# Designing a minibinder against a DUF6966 domain-containing protein

The target is a DUF6966 domain-containing protein from the Brucella/Ochrobactrum group.

Target sequence: MHPDLATLCSDVDKIVAILRTHNVHGWASVLEKGASEIRLSDFHGVIRILHCYGGMGTLNDIIIYEQDGRLFDALRTRIYQKADAIRAEENTIARAGFNPLT

Starting binder sequence: SEEELEEIEKTLFLLAHIMNMDKRVEWYADKGFKISSEKFAEIVQDAKEKVIDEGFDNKEILDEAIDLAAEKIKEKYPEYIEQ

Computed backbone of the complex, before any changes:
Amino acid sequence: MHPDLATLCSDVDKIVAILRTHNVHGWASVLEKGASEIRLSDFHGVIRILHCYGGMGTLNDIIIYEQDGRLFDALRTRIYQKADAIRAEENTIARAGFNPLT
Amino acid sequence: SEEELEEIEKTLFLLAHIMNMDKRVEWYADKGFKISSEKFAEIVQDAKEKVIDEGFDNKEILDEAIDLAAEKIKEKYPEYIEQ
């Protein structure tokens, strides 16, 4: 597996464990599905992970208290950054071709 | 002459879109993502539409060139592109 995908899936596994320990099962299942799709070589897994981020009621609204809170916050940010970077790469190649020098 | 420059530009745009089609598939292969037959057809059609949008007016030449390039890309990435 490409290192960028391997580290993303590893971070997702870690945040899923925290979410399940704190009884947040809905988002944990969505994130697990996304990582599973990536492990099956399916780009849609990246898109599914990114769908967890947004406005009210998303992963961004979850607060994890106690000893896991700092790690959860770091993982949430890092997962977004990695998934968004991969999507941005795909968007860039999909739009290329109007100017052959770019 | 301006006619000669326009023909050169059209040819460069066709070649650029063929190269970009290869680069899109290469990105998927380098990441380890597989490409469905439907997604690959979409990539090929996107290249054709972009070349038409830039003023390429010989549809037979456009289709032949891009379809040939698509077949060569399938040969280059056989384990990543669904048949």
């Amino acid at each position: 597996m490409h290192p960028d995908l391997a580290t993303l899936c590893s971070d997702v596994d870690k945040i899923v464990a925290i979410l399940r320990t704190h009884n947040v099962h809905g988002w944990a299942s969505v994130l697990e599905k996304g990582a599973s799709e990536i492990r099956l070589s399916d780009f849609h897994g990246v898109i599914r992970i990114l769908h967890c981020y947004g406005g009210m009621g998303t992963l961004n609204d979850i607060i994890i208290y106690e000893q896991d809170g700092r790690l959860f916050d770091a993982l949430r940010t890092r997962i977004y950054q990695k998934a968004d970077a991969i999507r941005a790469e795909e968007n860039t190649i999909a739009r290329a071709g109007f100017n052959p020098l770019t | 002459s301006e006619e000669e420059l326009e023909e050169i530009e059209k040819t460069l745009f066709l070649l650029a879109h063929i190269m970009n089609m290869d680069k899109r598939v290469e990105w998927y292969a380098d990441k380890g993502f597989k490409i469905s037959s439907e997604k690959f057809a979409e990539i090929v059609q996107d290249a054709k539409e972009k070349v038409i949008d830039e003023g390429f007016d010989n549809k037979e030449i456009l289709d032949e060139a891009i379809d040939l390039a698509a077949e060569k890309i399938k040969e280059k990435y056989p384990e990543y592109i669904e048949q």

All structures and outcomes here are computed predictions, and none has been tested in the laboratory.

1. The first variant puts Gly32Lys + Phe33Asp into a loop of the starting binder, our initial parent. Gly32 makes a backbone hydrogen bond to target Ser41, and Phe33 rests against target Leu5, Ser41, Asp42 and Phe43. The modelled interface deteriorates sharply, leaving no reliable pose. A carboxylate probably suits this partly hydrophobic patch poorly, but losing the flexible glycine could also matter.

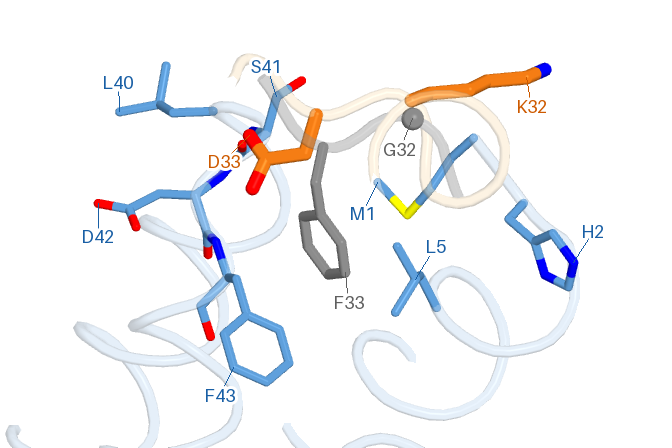
Gly32Lys + Phe33Asp laid onto the parent's pose near target Leu5, Ser41, Asp42 and Phe43, with old side chains gray, new ones orange and target residues blue. Only one of the repeated predictions is pictured each time, with dashes for its possible hydrogen bonds; the discussion ignores those that don't recur across predictions.

2. Asn20Met changes a residue in the binder's first helix that lies against target Ala96 and Gly97. The mutation is predicted to strengthen binding, and this variant becomes the parent. Met20 contacts target Phe98 instead, and reaching that ring may account for the gain.

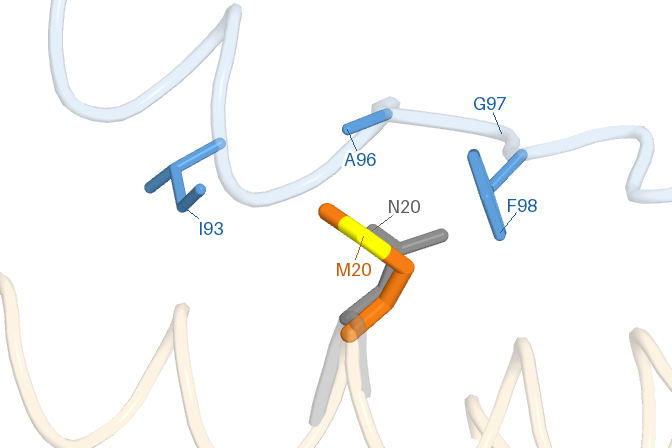
Asn20Met with target Ile93, Ala96, Gly97 and Phe98.

3. In Met20Ser + Tyr28Phe, the methionine being replaced touches target Phe98, while the tyrosine, also in the first helix, contacts target Phe43 and hydrogen-bonds to Glu90. The pair is predicted to be harmless but no help, so the parent stays. Ser20 still touches Phe98, and Phe28 keeps both neighbors without the hydrogen bond. The hydroxyl seems dispensable, though a new salt bridge from binder Arg24 to target Glu90 may compensate.

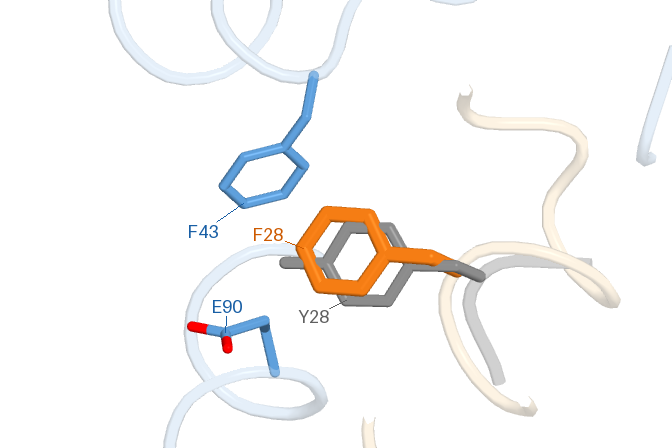
Tyr28Phe beside target Phe43 and Glu90.

4. Ala16Ile + Lys39Ala alters both a first-helix contact with target Phe98 and Pro100 and a second-helix lysine that grazes target Glu90. The computed result is neutral, and neither mutation is kept. Neither new side chain holds a steady contact. Binder residues 9, 12 and 13 lose contacts along target Asn99 to Leu101, while Met20 gains target Ala96, suggesting that this edge can rearrange at little cost.

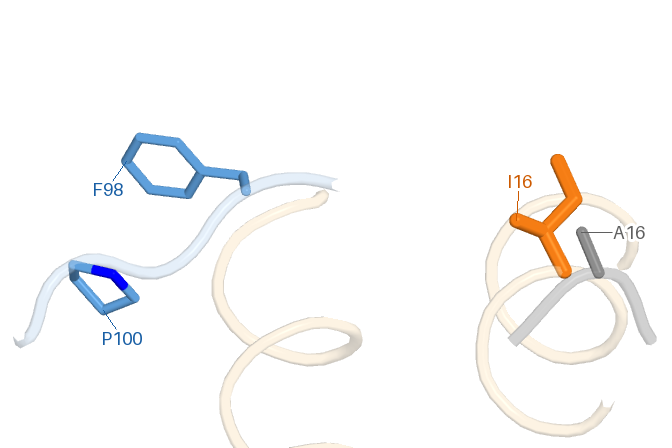
Ala16Ile near target Phe98 and Pro100.

5. Glu9Arg + Phe33Tyr replaces a first-helix residue touching target Leu101, along with the loop phenylalanine that sits against target Leu5 and Ser41 to Phe43. This is computed to be highly unfavorable and is discarded. No dependable pose emerges. The added hydroxyl may be hard to accommodate, but the charge reversal at position 9 could equally be responsible.

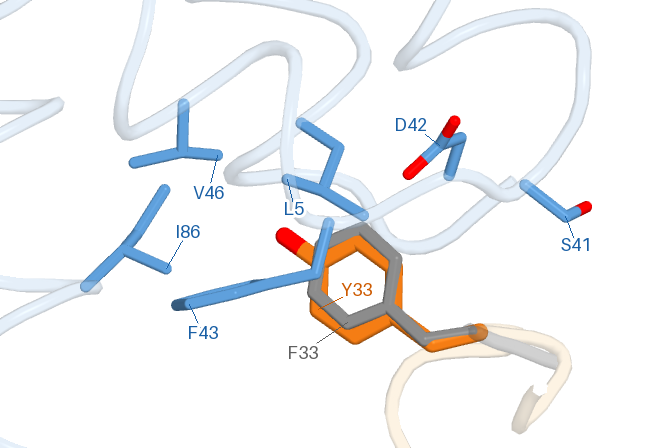
Phe33Tyr among target Leu5, Ser41, Asp42, Phe43, Val46 and Ile86.

6. Trp27Lys acts on a first-helix residue that contacts target Phe43, Ile86, Glu89, Glu90 and Ile93 and hydrogen-bonds to Glu89. Binding is predicted to weaken greatly, so the parent stands. The binder no longer settles into a credible position. Although lysine could pair with the glutamates, its thin chain presumably cannot cover the hydrophobic surface as the broad indole ring does.

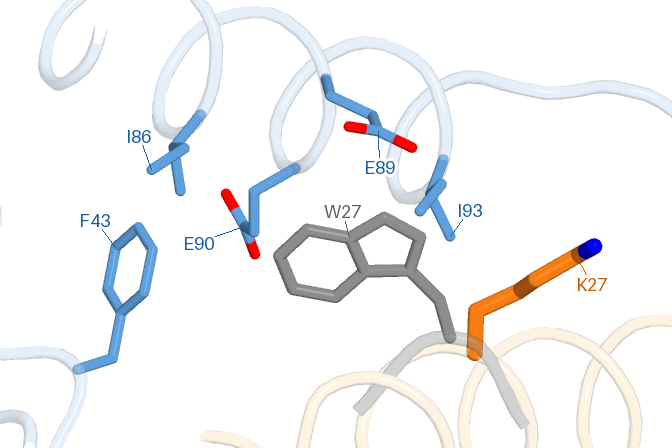
Trp27Lys facing target Phe43, Ile86, Glu89, Glu90 and Ile93.

7. Leu12Tyr + Phe13Lys changes adjacent first-helix residues: Leu12 touches target Pro100, and Phe13 spans target Asn99, Pro100 and Leu101. The modelled interface improves, and both mutations pass into a new parent. Tyr12 lies against Leu101, Lys13 has no lasting target contact, and binder Met20 lets go of target Phe98. These contacts do not readily explain the gain, and neither mutation can be credited alone.

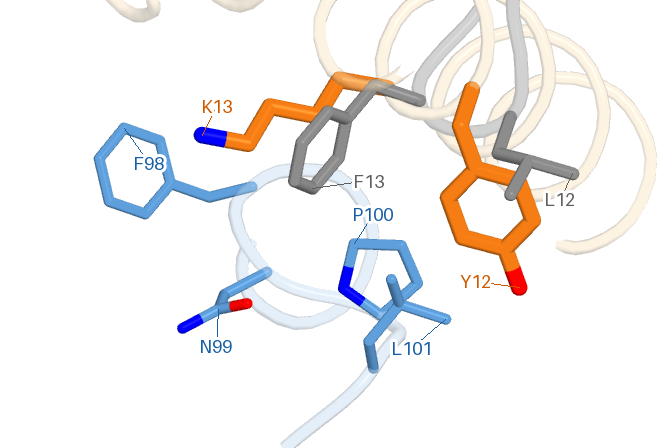
Leu12Tyr + Phe13Lys alongside target Phe98, Asn99, Pro100 and Leu101.

8. With Lys23Phe + Phe33Trp, larger rings replace a first-helix lysine that just brushes target Ile93 and the phenylalanine at the target's Leu5 and Phe43 patch. The combination is predicted to be very harmful and is dropped. Phe23 sits against Ile93, and Trp33 adds target Ile38 and Val46 to its neighbors, but binder Tyr28 loses target Phe43. The indole may be too bulky and disturb the surrounding fit, though Phe23 cannot be cleared. More contacts need not mean a better interface.

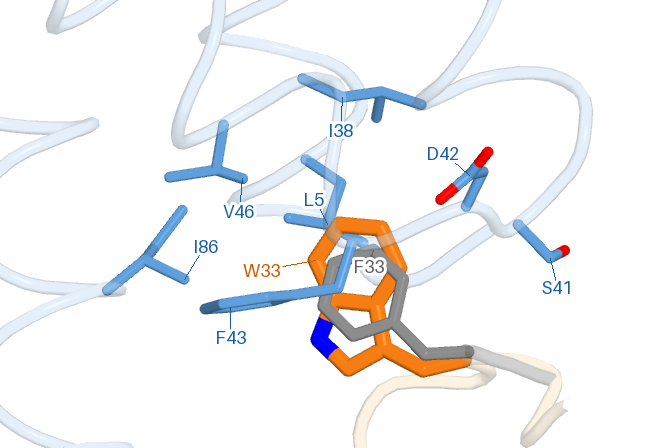
Phe33Trp among target Leu5, Ile38, Ser41, Asp42, Phe43 and Val46.

9. Ala16Phe + Lys50Val replaces an alanine touching target Pro100 and a second-helix lysine that hydrogen-bonds to the backbone of target Ala94. Predicted binding is essentially unchanged, and the parent is retained. Phe16 stays on Pro100, while Val50 meets target Phe98. Either the hydrogen bond contributes little or the new nonpolar packing offsets its loss.

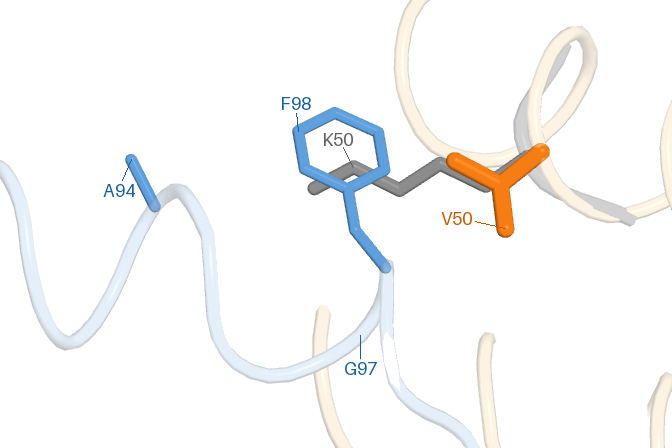
Lys50Val near target Ala94, Gly97 and Phe98.

10. Glu54Asp shortens a second-helix side chain that has no persistent contact with the target. The mutation is computed to be neutral and is not adopted. Asp54 only skims target Phe98, and keeping the same charge at so peripheral a site probably changes little.

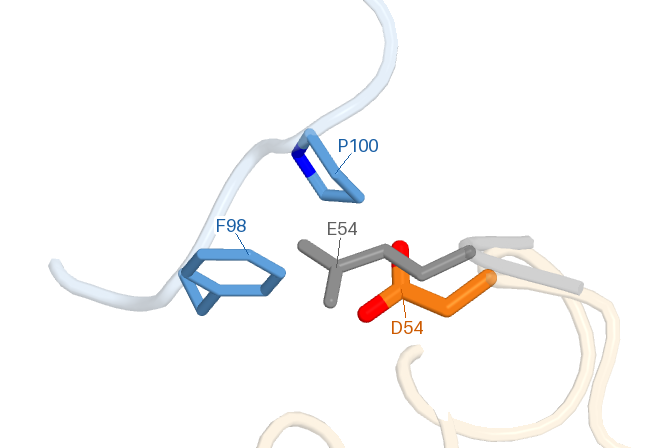
Glu54Asp near target Phe98 and Pro100.

11. Trp27His puts a smaller aromatic ring in place of the indole that lies across target Phe43, Ile86 and Ile93 and hydrogen-bonds to Glu89. The modelled interface deteriorates severely, and the tryptophan stays. No trustworthy pose is found. Histidine can also donate a hydrogen bond, so this result, like the lysine one, suggests that the large nonpolar surface is what matters.

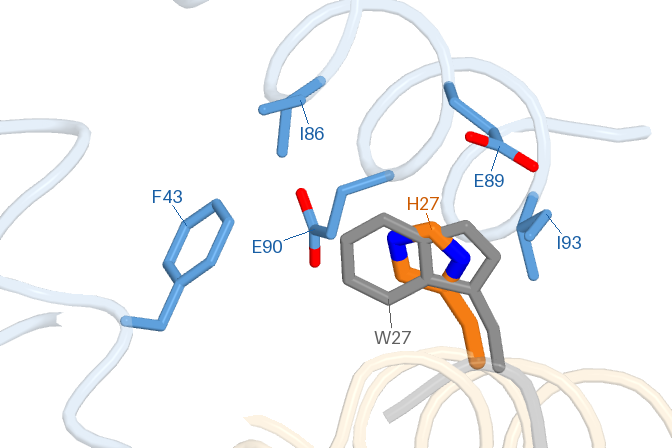
Trp27His with target Phe43, Ile86, Glu89, Glu90 and Ile93.

12. Tyr28Ile + Lys39Asn removes the ring that contacts target Phe43 and hydrogen-bonds to Glu90, together with a lysine at the fringe of that same glutamate. The pair is predicted to weaken binding drastically and is set aside. The binder's placement becomes uncertain. Earlier variants tolerate Phe28 and Ala39, so the likelier cause is that branched isoleucine cannot stand in for a flat ring, although this variant does not isolate it.

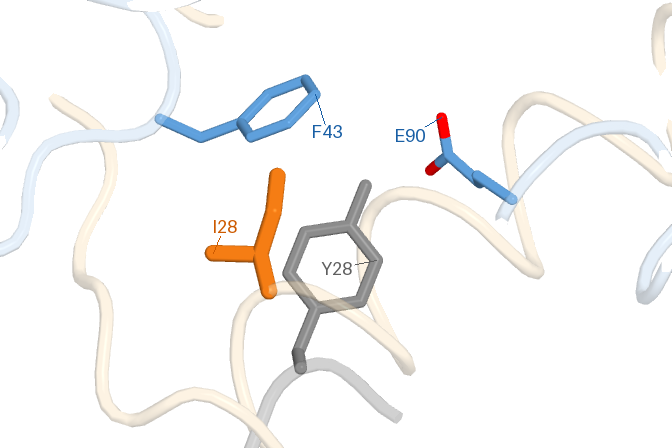
Tyr28Ile beside target Phe43 and Glu90.

13. Met20Gln + Phe33Leu changes the methionine, now against target Ala96 and Gly97, and the phenylalanine contacting target Leu5, Ser41, Asp42 and Phe43. Together they are computed to be favorable, giving a new parent. Gln20 keeps Ala96 and hydrogen-bonds to the backbone of target Ile93, while Leu33 keeps all the old neighbors except Asp42. The new hydrogen bond, a more comfortable fit for the compact leucine, or both may explain the gain.

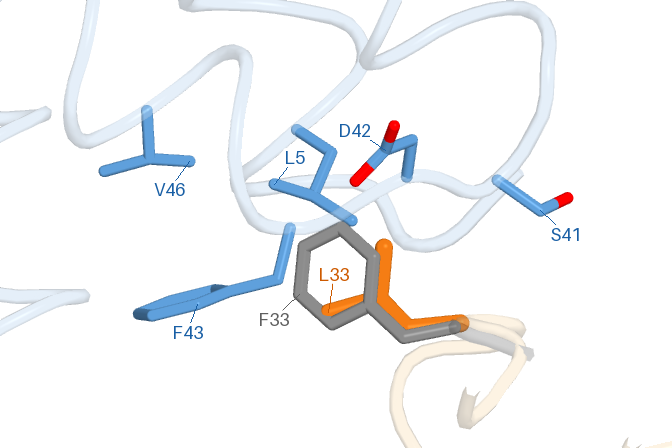
Phe33Leu among target Leu5, Ser41, Asp42, Phe43 and Val46.

14. Lys31Leu changes a residue at the end of the first helix that touches target His2 and forms salt bridges with target Asp4 and Glu89. It is predicted to be harmful, so the lysine is retained. Leu31 still meets His2 but cannot pair with either carboxylate. A salt bridge appears between binder Arg24 and target Glu90, apparently without making up the loss.

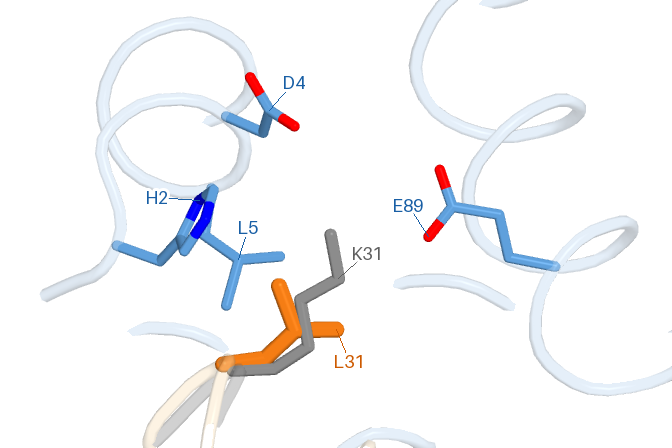
Lys31Leu near target His2, Asp4, Leu5 and Glu89.

15. Tyr28Asn swaps the ring lying against target Phe43, and its hydrogen bond to target Glu90, for a short amide. This is computed to be strongly unfavorable, and the parent is unchanged. No convincing pose remains. Alongside the phenylalanine and isoleucine variants, this points to the aromatic ring as the feature position 28 needs.

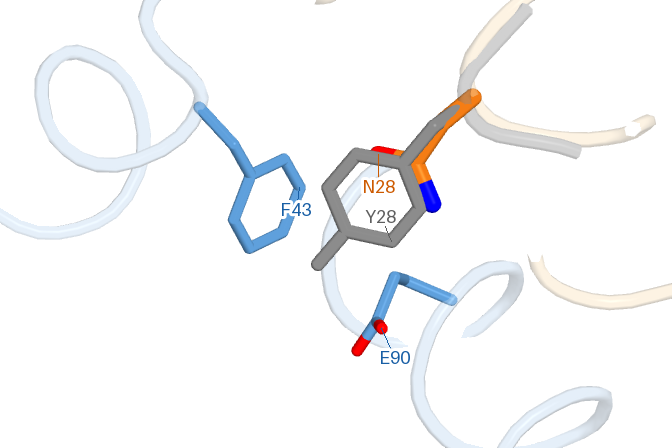
Tyr28Asn next to target Phe43 and Glu90.

16. Trp27Lys is applied to the current parent, where the tryptophan still contacts target Phe43, Ile86, Glu89, Glu90 and Ile93. Predicted binding weakens steeply, and the variant is rejected. As before, the binder finds no well-defined pose, so the gains made elsewhere do not appear to relieve its dependence on the indole.

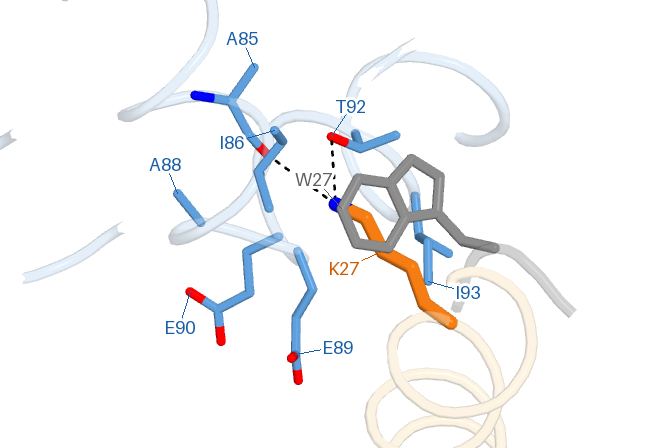
Trp27Lys in the current parent, near target Ile86, Glu89, Glu90 and Ile93.

The best design overall is variant 13, which differs from the start by Leu12Tyr + Phe13Lys + Asn20Gln + Phe33Leu. Its modelled interface is much improved over the starting one and is predicted with confidence.

Final binder sequence: SEEELEEIEKTYKLLAHIMQMDKRVEWYADKGLKISSEKFAEIVQDAKEKVIDEGFDNKEILDEAIDLAAEKIKEKYPEYIEQ

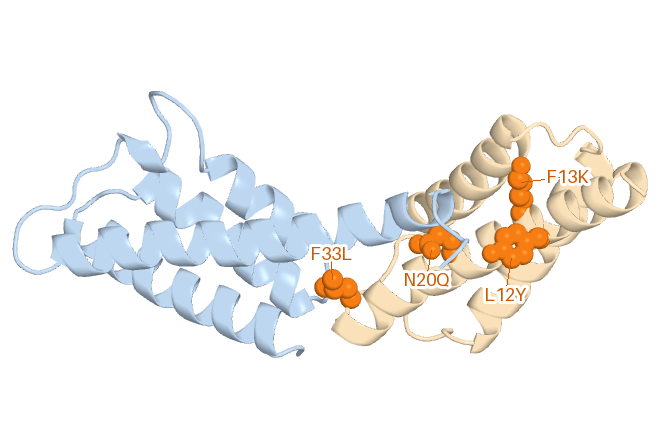
The final complex, with the target pale blue, the binder pale orange and side chains that differ from the start as orange spheres.

The predictions favor a binder anchored by two aromatic residues: tryptophan at 27, covering target Phe43, Ile86 and Ile93 and hydrogen-bonding to Glu89, and tyrosine or phenylalanine at 28, against target Phe43 and Glu90. They also favor a positive charge at 31, supplied here by lysine, to pair with target Asp4 and Glu89. In the loop, a moderately sized hydrophobic residue, leucine or phenylalanine, suits position 33 against target Leu5 and Phe43, while binder Gly32 and Lys34 make backbone hydrogen bonds to target Ser41.

The edge toward target Ala94 to Leu101 is more forgiving. The best design has glutamine at 20 and tyrosine at 12, and binder positions 13, 16, 50 and 54 accept changes. The predictions argue against shrinking Trp27, removing the ring at 28 or neutralizing Lys31. Aspartate, tyrosine and tryptophan at 33 also look risky, though each is seen only alongside a second mutation.